Biochemist: The target is UPF0225 protein Snas_3208, from Actinomycetes: MSPALTDCPCGSGDGFDACCGRLHAGGNAATAEALMRSRYSAFATGDAAYLLRTWHASTRPRRLDLDAATTWTRLEIVAVSEGSLFHREGTVTFAAHHVRGGRVGVQRETSRFVREADQWFYVDGVG

The starting binder is a nanobody: QVQLVESGGGLVQAGGSLRLSCAASGRTSSIKVMGWYRQAPGKQRELVAAILVMGATIYGDFVKGRFTISRGNAKNTVYLQMNSLSVEDTAVYYCAASVSGRDYSRVYEPSYYNYWGQGTQVTVSS

This is the structural model for those sequences.
Amino acid sequence: MSPALTDCPCGSGDGFDACCGRLHAGGNAATAEALMRSRYSAFATGDAAYLLRTWHASTRPRRLDLDAATTWTRLEIVAVSEGSLFHREGTVTFAAHHVRGGRVGVQRETSRFVREADQWFYVDGVG
Amino acid sequence: QVQLVESGGGLVQAGGSLRLSCAASGRTSSIKVMGWYRQAPGKQRELVAAILVMGATIYGDFVKGRFTISRGNAKNTVYLQMNSLSVEDTAVYYCAASVSGRDYSRVYEPSYYNYWGQGTQVTVSS
Repeated sequence: MSPALTDCPCGSGDGFDACCGRLHAGGNAATAEALMRSRYSAFATGDAAYLLRTWHASTRPRRLDLDAATTWTRLEIVAVSEGSLFHREGTVTFAAHHVRGGRVGVQRETSRFVREADQWFYVDGVG
Repeated sequence: QVQLVESGGGLVQAGGSLRLSCAASGRTSSIKVMGWYRQAPGKQRELVAAILVMGATIYGDFVKGRFTISRGNAKNTVYLQMNSLSVEDTAVYYCAASVSGRDYSRVYEPSYYNYWGQGTQVTVSS
């Protein structure tokens, strides 16, 4: 759920429109973590187009559909390595909590990001 | 360390439907991608569908919306619902799993997958 005036799914504490919604609407993420949070919010709101457009072309699948049966409930940022305004690469380790078929679960990944032409892109998982 | 067992194949008339199941056992927590491949006589294996991290799905181009991959309530089972079948869909269908979270553009390549089931035959009669 992501109405324009609700808290951002990513758990930043800001409203969606002032947080991940700005990025979904065309803004650039300043850091790898900001991009990671915005991609989590895209999973939570069903925005496959945003996921594809922020996916690095070298690793991007040709098409992506999202799992409507999964409700994403909480994002925890566990660790960040590099990924700042002055870096060209970075990683974000996260835990994404969900409910699917009445069962609680957690998806963990260390995601790799690169910056090209002042835009951050998701590359793949490294752990 | 991971075993994959397919079921649900069989004979079906053109226009009909089948649902395939794949149950994974063993070290299933290491699986990052699960999917279905098929191989018709004289052809190479080709991707039918895959489920990636976070539950996103992809499909081979020939599917054209006719097939749907999904997970069961337990995370160790995936299904392939196949609708509007035609004789060109006749093939052995394989469940496949990869422990790699790297380079998702390669999910279309059989070499990306570490584990394979023995396959289940789907035969579509006209």

Where do they meet?

Structural biologist: The binder's CDR2 lies along the target loop from Pro61 to Asp67 and reaches a hydrophobic cluster around target Phe43, Trp72 and Phe94. CDR3 meets target Trp55, Thr59 and the C-terminal stretch around Asp124. Numbering is sequential along each chain, with no antibody scheme. Nothing here is measured; structures and binding effects alike are model predictions.

Biochemist: Take Thr57Leu/Ser105Asn. Binder Thr57 makes a backbone hydrogen bond with target Asp65, and binder Ser105 makes one with target Thr59 while resting against it. Does the pair render the binder less effective?

Structural biologist: No, it is predicted to be more effective, and becomes the current lead. Both backbone bonds persist. Leu57 now lies against target Asp65, Leu66 and Asp67, Asn105 bonds to the backbone of target Ser58, and binder Met54 and Gly55 gain hydrogen bonds to target Gln107 and Asp67, respectively. Both loops probably sit more snugly, though neither mutation can take the credit alone.

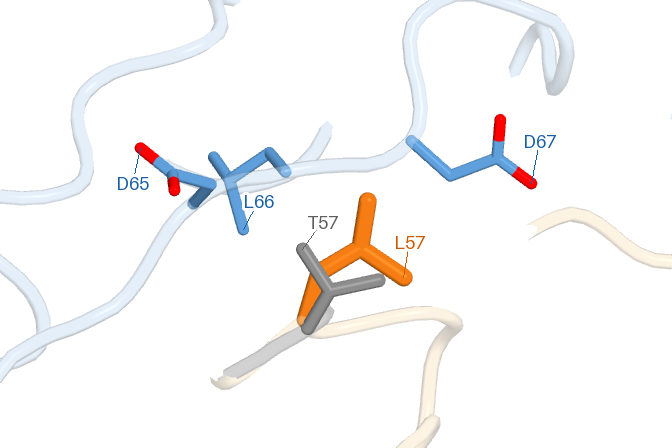
Thr57Leu beside target Asp65, Leu66 and Asp67, with the old side chain gray, the new one orange and target residues blue. In every panel, a dashed line is a polar contact in that particular model; only those that persist from model to model count as bonds in the text.

Biochemist: In CDR2, Ile58 rests on target Pro61. Is the Ile58Leu variant going to bind worse?

Structural biologist: Yes, worse in the prediction. Leucine keeps that contact and reaches target Leu64, but binder Met54 loses its bond to target Gln107. Isoleucine's branching near the backbone may hold the strand in a better shape.

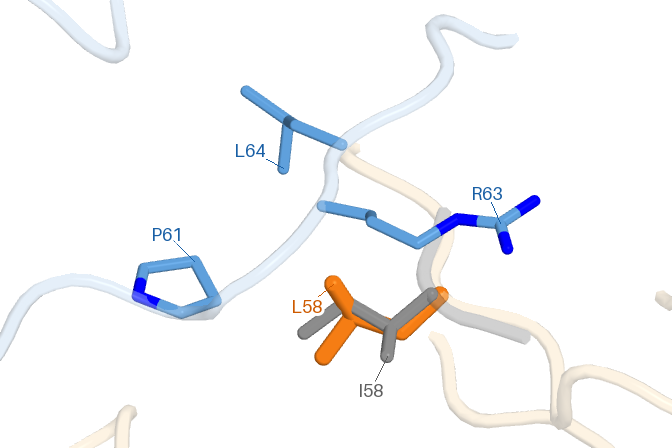
Ile58Leu with target Pro61, Arg63 and Leu64.

Biochemist: Binder Leu57 covers target Asp65 through Asp67, while Arg102 in CDR3 forms a salt bridge with target Asp124, close to target Arg112. Does Leu57Tyr/Arg102Lys strengthen the hold?

Structural biologist: No, modelled binding gets weaker. Tyr57 hydrogen-bonds to target Asp67 but leaves Leu66, and Lys102 touches target Asp124 and Val126 without a salt bridge. Either mutation could be responsible.

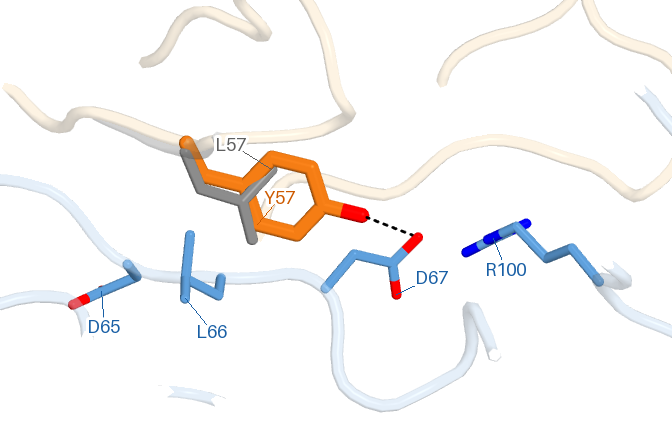
Leu57Tyr with target Asp65, Leu66, Asp67 and Arg100.

Biochemist: Does Leu57Lys, replacing the leucine on that same acidic stretch, make the binder less effective?

Structural biologist: Yes, less effective, as computed. Lysine forms a salt bridge with target Asp67, but packing against target Asp65 and Leu66 goes, as does binder Gly55's backbone bond. Close nonpolar contact seems to matter more here than complementary charge.

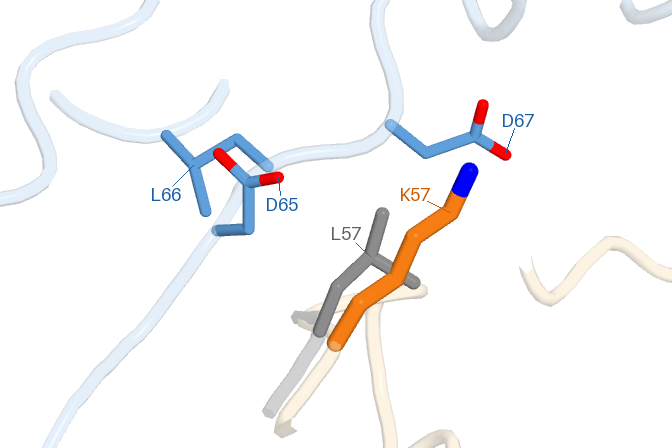
Leu57Lys with target Asp65, Leu66 and Asp67.

Biochemist: In the current lead, Tyr104 of CDR3 sits against target Trp55 and Asp124. Will Tyr104Leu bind worse?

Structural biologist: Yes, it is expected to. Leucine still touches target Trp55 but no longer Asp124. The longer aromatic side chain probably spans this surface better.

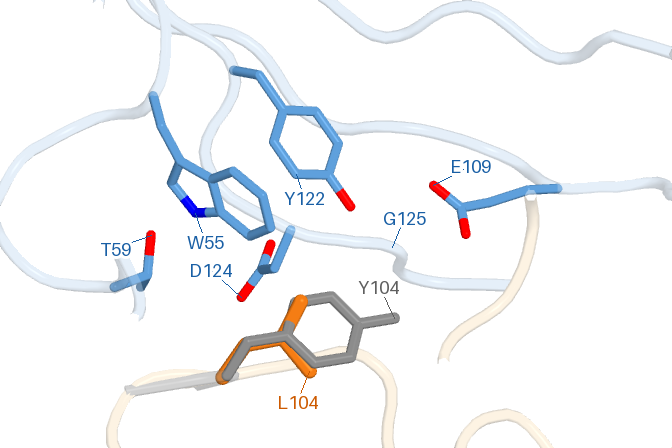
Tyr104Leu amid target residues including Trp55, Tyr122 and Asp124.

Biochemist: Binder Leu52 only grazes target Trp55, and binder Gly101 pairs backbones with target Gly125. Does Leu52Glu/Gly101Leu tighten the grip?

Structural biologist: No, predicted binding stays roughly where it was, so the lead is unchanged. Glu52 brushes target Phe43, and Leu101 trades the backbone bond for packing against target Gly125. Binder Lys32 gains a salt bridge with target Glu109 while other contacts disappear, so gains and losses may cancel.

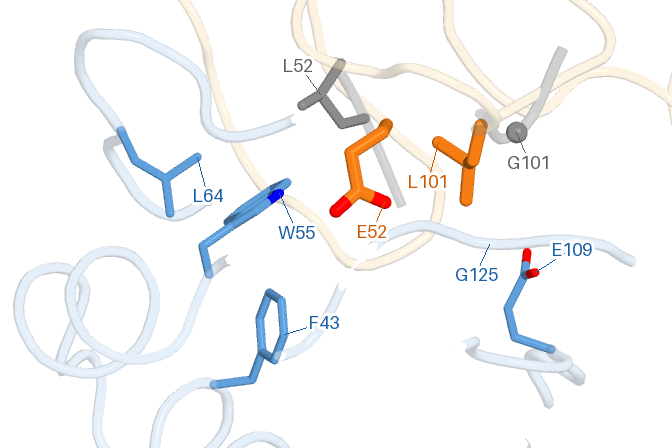
Leu52Glu/Gly101Leu with target Phe43, Trp55, Leu64, Glu109 and Gly125.

Biochemist: Met54 in CDR2 nestles among target Tyr40, Phe43, Trp72, Phe94 and Ala96, its backbone bonded to target Gln107. Does Met54Thr leave the binder less effective?

Structural biologist: Yes, far less effective by prediction, and the binder can no longer be placed on the target with confidence. Threonine is presumably too short and polar to fill this hydrophobic pocket.

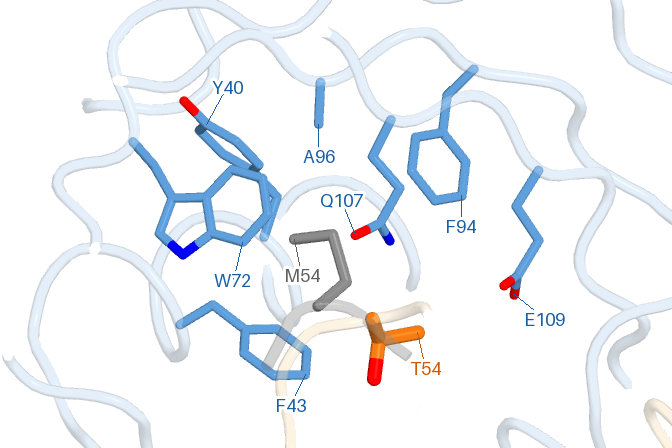
Met54Thr with target residues including Tyr40, Phe43, Trp72 and Phe94.

Biochemist: Is Met54Phe, in the same pocket, going to bind worse?

Structural biologist: Yes, modelled binding is worse. The ring meets target Phe43, Trp72, Phe94, Gln107 and Glu109, but misses Tyr40 and Ala96. Being hydrophobic is apparently not enough: flexible methionine may follow contours that a rigid ring cannot.

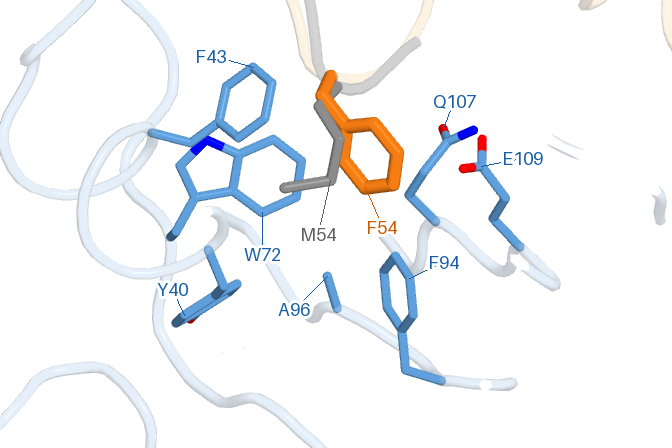
Met54Phe with target residues including Phe43, Trp72, Phe94 and Glu109.

Biochemist: Arg102Asp reverses the binder charge that pairs with target Asp124 and lies near target Arg112. Does it strengthen binding?

Structural biologist: No, computed binding is about the same, and the lead keeps arginine. The salt bridge goes, but so does the repulsion from Arg112. Asp102 bonds through its backbone to target Gly125 and Glu109, despite the latter's like charge. This rearrangement seems to compensate, suggesting the bridge is replaceable.

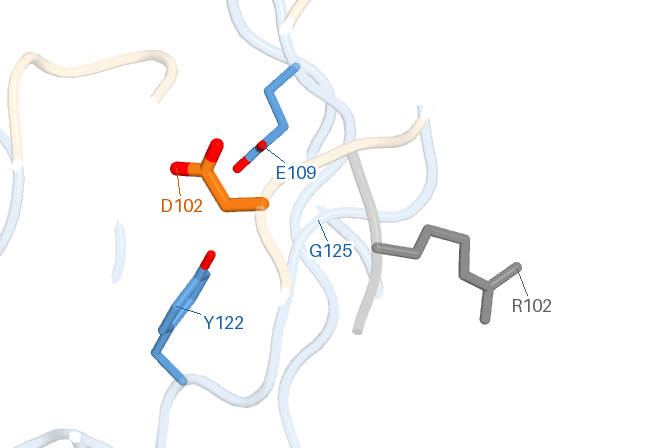
Arg102Asp, with the old binder laid onto the new pose, near target Glu109, Tyr122 and Gly125.

Biochemist: Tyr108 in CDR3 leans on target Arg62 and hydrogen-bonds to its backbone. Does Tyr108Lys make binding less effective?

Structural biologist: Yes, according to the prediction. Lysine finds no lasting contact with the target. Losing the ring and its hydroxyl probably releases this edge of the interface.

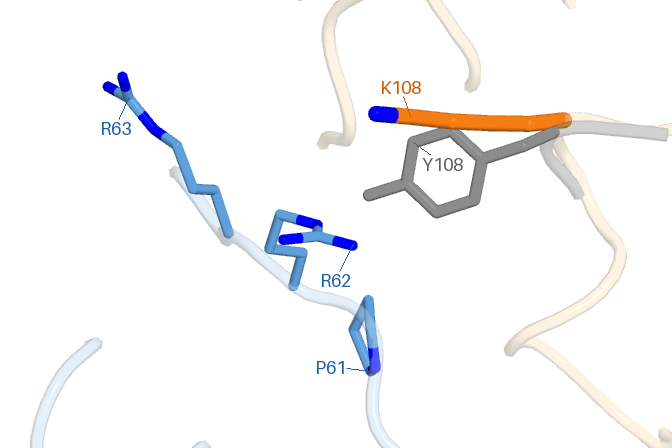
Tyr108Lys with target Pro61, Arg62 and Arg63.

Biochemist: Gly101Ser adds a side chain where the binder pairs backbones with target Gly125. Will this variant bind worse?

Structural biologist: No, it is predicted to bind better, and becomes the current lead. Serine preserves that bond, settles against Gly125 and hydrogen-bonds to the backbone of target Gly127. A small polar group apparently adds contact without disturbing the pairing.

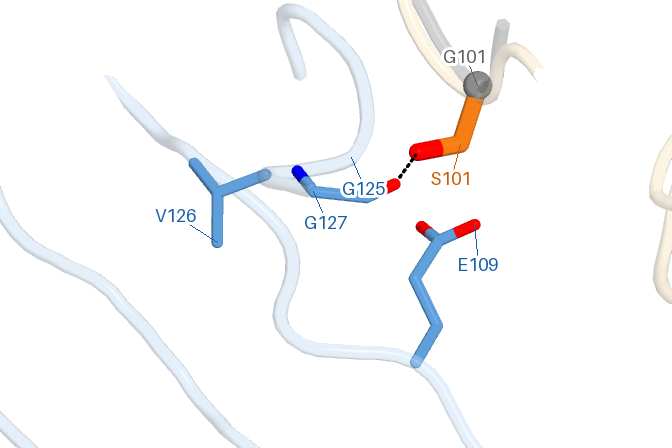
Gly101Ser with target Glu109, Gly125, Val126 and Gly127.

Biochemist: Binder Val53 skims target Gln107 and Glu109, and binder Arg102 still bridges to target Asp124. Does Val53Ile/Arg102Ala strengthen the hold?

Structural biologist: No, predicted binding gets far weaker. Ile53 contacts target Glu109, but Ala102 hardly reaches the target, and its neighbours Ser101 and Asp103 lose backbone bonds to target Gly125 and Asp124. This part of CDR3 may loosen, though the effects of the two mutations cannot be separated.

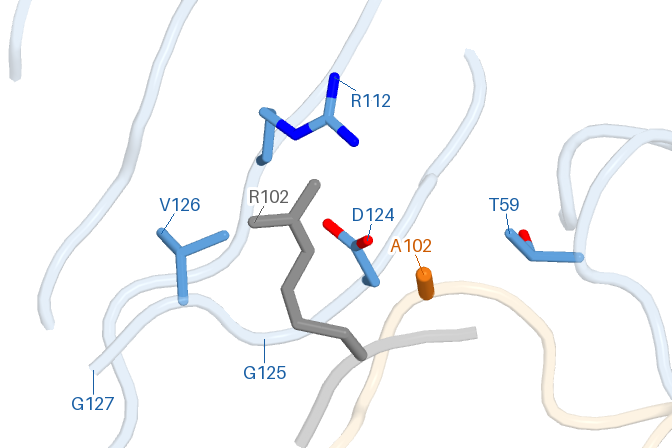
Arg102Ala with target residues including Thr59, Arg112, Asp124 and Gly125.

Biochemist: Binder Met54 now touches target Phe43, Trp72, Phe94 and Ala96. Does Met54Asp render the binder less effective?

Structural biologist: Yes, far less effective in the model, with no reliable bound arrangement. Burying a short, charged side chain among aromatic rings probably strips away its water and offers little in return.

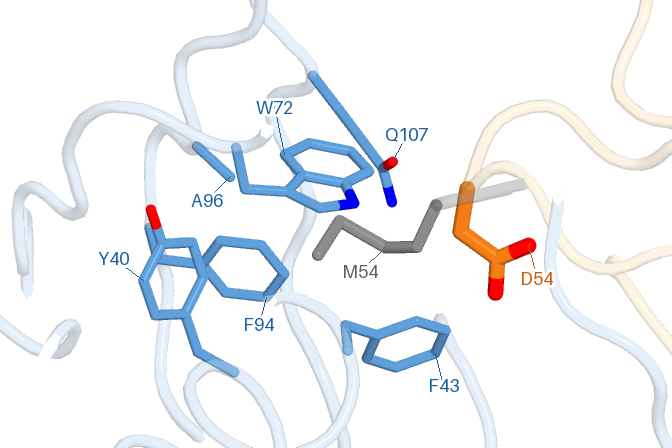
Met54Asp with target residues including Phe43, Trp72, Phe94 and Ala96.

Biochemist: Consider Arg102Glu/Asn105Ser. Binder Arg102 pairs with target Asp124, and binder Asn105 bonds to the backbones of target Ser58 and Thr59. Is this variant going to bind worse?

Structural biologist: Yes, worse, as modelled. Glu102 only brushes target Asp124 and Gly125, while Ser105 holds target Thr59 but loses Ser58. Both losses could contribute, in unknown proportions.

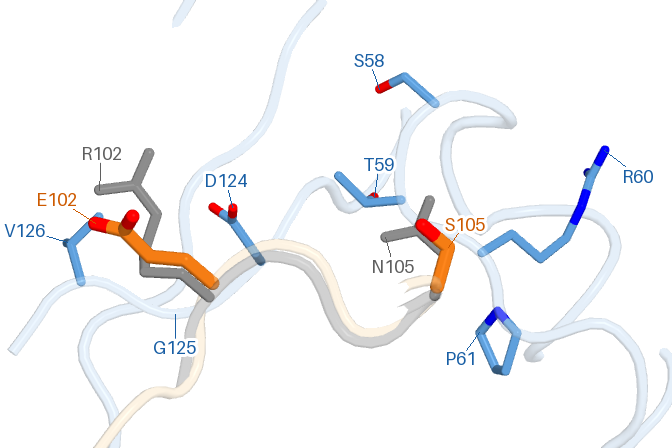
Arg102Glu/Asn105Ser with target residues including Ser58, Thr59, Asp124 and Gly125.

Biochemist: Binder Tyr108 still bonds to the backbone of target Arg62. Does Tyr108Gln improve the grip?

Structural biologist: No, binding is expected to weaken. Glutamine makes no stable contact, and binder Arg102 loses its salt bridge with target Asp124. As with lysine, a flexible polar chain seems a poor substitute for a hydroxyl held out on a ring.

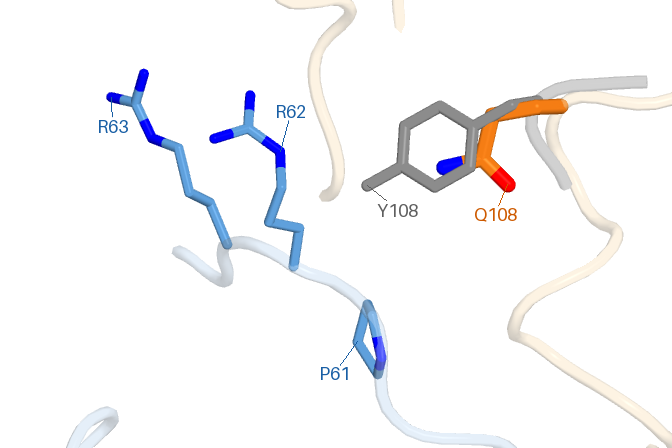
Tyr108Gln with target Pro61, Arg62 and Arg63.

Biochemist: Val53 in CDR2 makes only glancing contact with target Gln107 and Glu109. Does Val53Pro make the binder less effective?

Structural biologist: No, more effective by prediction, and this becomes the current lead. Proline touches the same residues just as lightly, so contacts don't explain the gain. It may restrict the loop to a shape that suits neighbouring Met54.

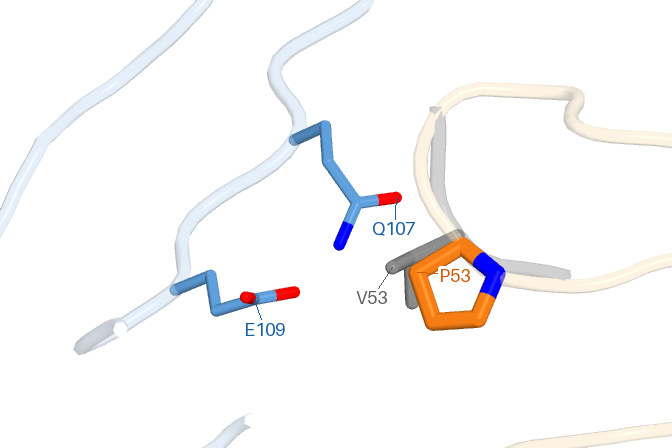
Val53Pro with target Gln107 and Glu109.

Biochemist: Gly55, also in CDR2, shares a backbone hydrogen bond with target Asp67. Will Gly55Asn bind worse?

Structural biologist: No, computed binding is better, and the mutation joins the current lead. Asparagine keeps that bond and adds one to target Thr70, which plausibly outweighs binder Ser101 losing its bond to target Gly127.

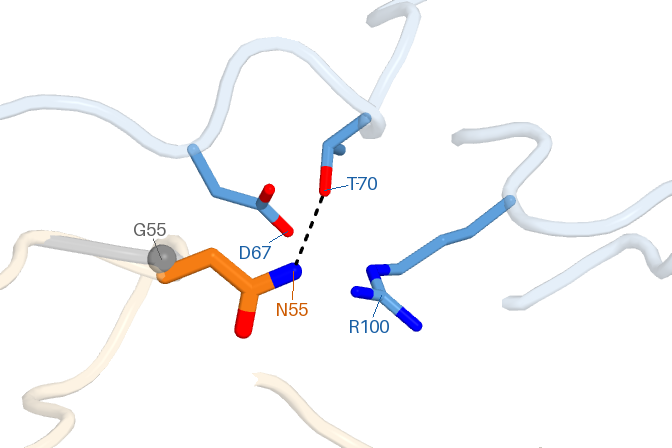
Gly55Asn with target Asp67, Thr70 and Arg100.

Biochemist: Asp103 in CDR3 bonds through its backbone to target Asp124, bringing like charges together. Does Asp103Asn strengthen binding?

Structural biologist: No, predicted binding stays about level, and the lead keeps aspartate. Asparagine retains the bond and removes the repulsion, but binder Tyr104 loses contact with target Asp124, perhaps offsetting any benefit.

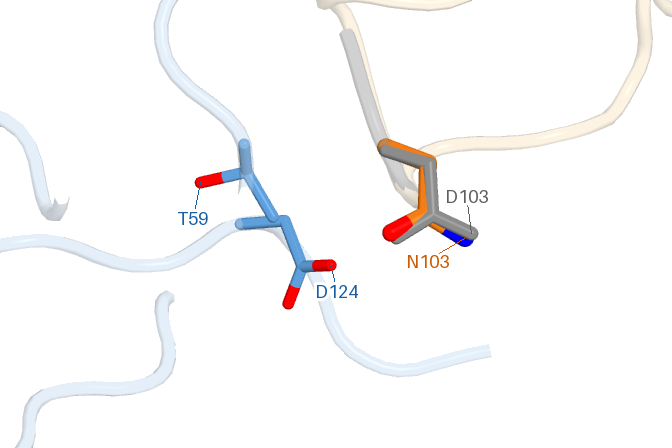
Asp103Asn with target Thr59 and Asp124.

Biochemist: Which design is best overall?

Structural biologist: The one carrying Val53Pro/Gly55Asn/Thr57Leu/Gly101Ser/Ser105Asn. It is predicted to bind far better than the start, with a confidently modelled interface. Its sequence is: QVQLVESGGGLVQAGGSLRLSCAASGRTSSIKVMGWYRQAPGKQRELVAAILPMNALIYGDFVKGRFTISRGNAKNTVYLQMNSLSVEDTAVYYCAASVSSRDYNRVYEPSYYNYWGQGTQVTVSS

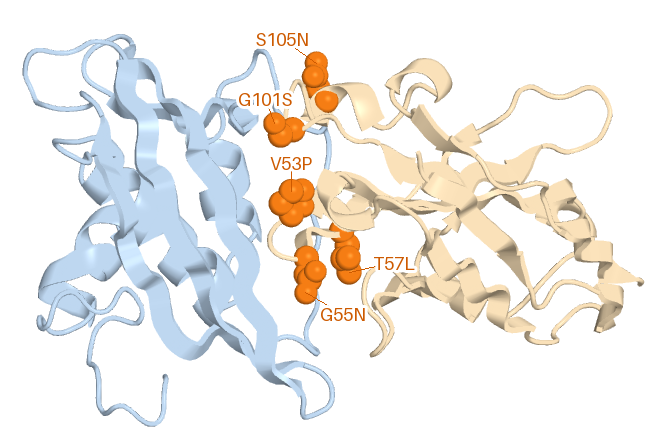
The whole final complex, with the target pale blue, the binder pale orange and side chains that differ from the start as orange spheres.

Biochemist: So what does this target want from a binder?

Structural biologist: In CDR2, the predictions favor flexible, hydrophobic Met54 in the target's aromatic pocket, flanked by Pro53, which may set the loop's shape, and Asn55, which hydrogen-bonds to target Thr70. Nonpolar Leu57 and Ile58 suit the target loop from Pro61 to Asp67, where binder framework residue Asp61 adds a salt bridge to target Arg63.

In CDR3, they favor small, polar Ser101 against target Gly125 and aromatic Tyr104 and Tyr108 against target Trp55 and Arg62. Binder Asn105 bonds to target Ser58 and Thr59, though its benefit is never isolated. Backbone bonds to target Asp124 and Gly125 look worth preserving, while charge at binder positions 102 and 103 seems negotiable, since Arg102Asp and Asp103Asn each change little.

Above all, the predictions argue against short polar or charged residues at binder position 54. They also disfavor phenylalanine there, lysine at 57, leucine at 58, and the nonaromatic replacements tried for either tyrosine. An added salt bridge or contact seems to help little when it costs the existing fit.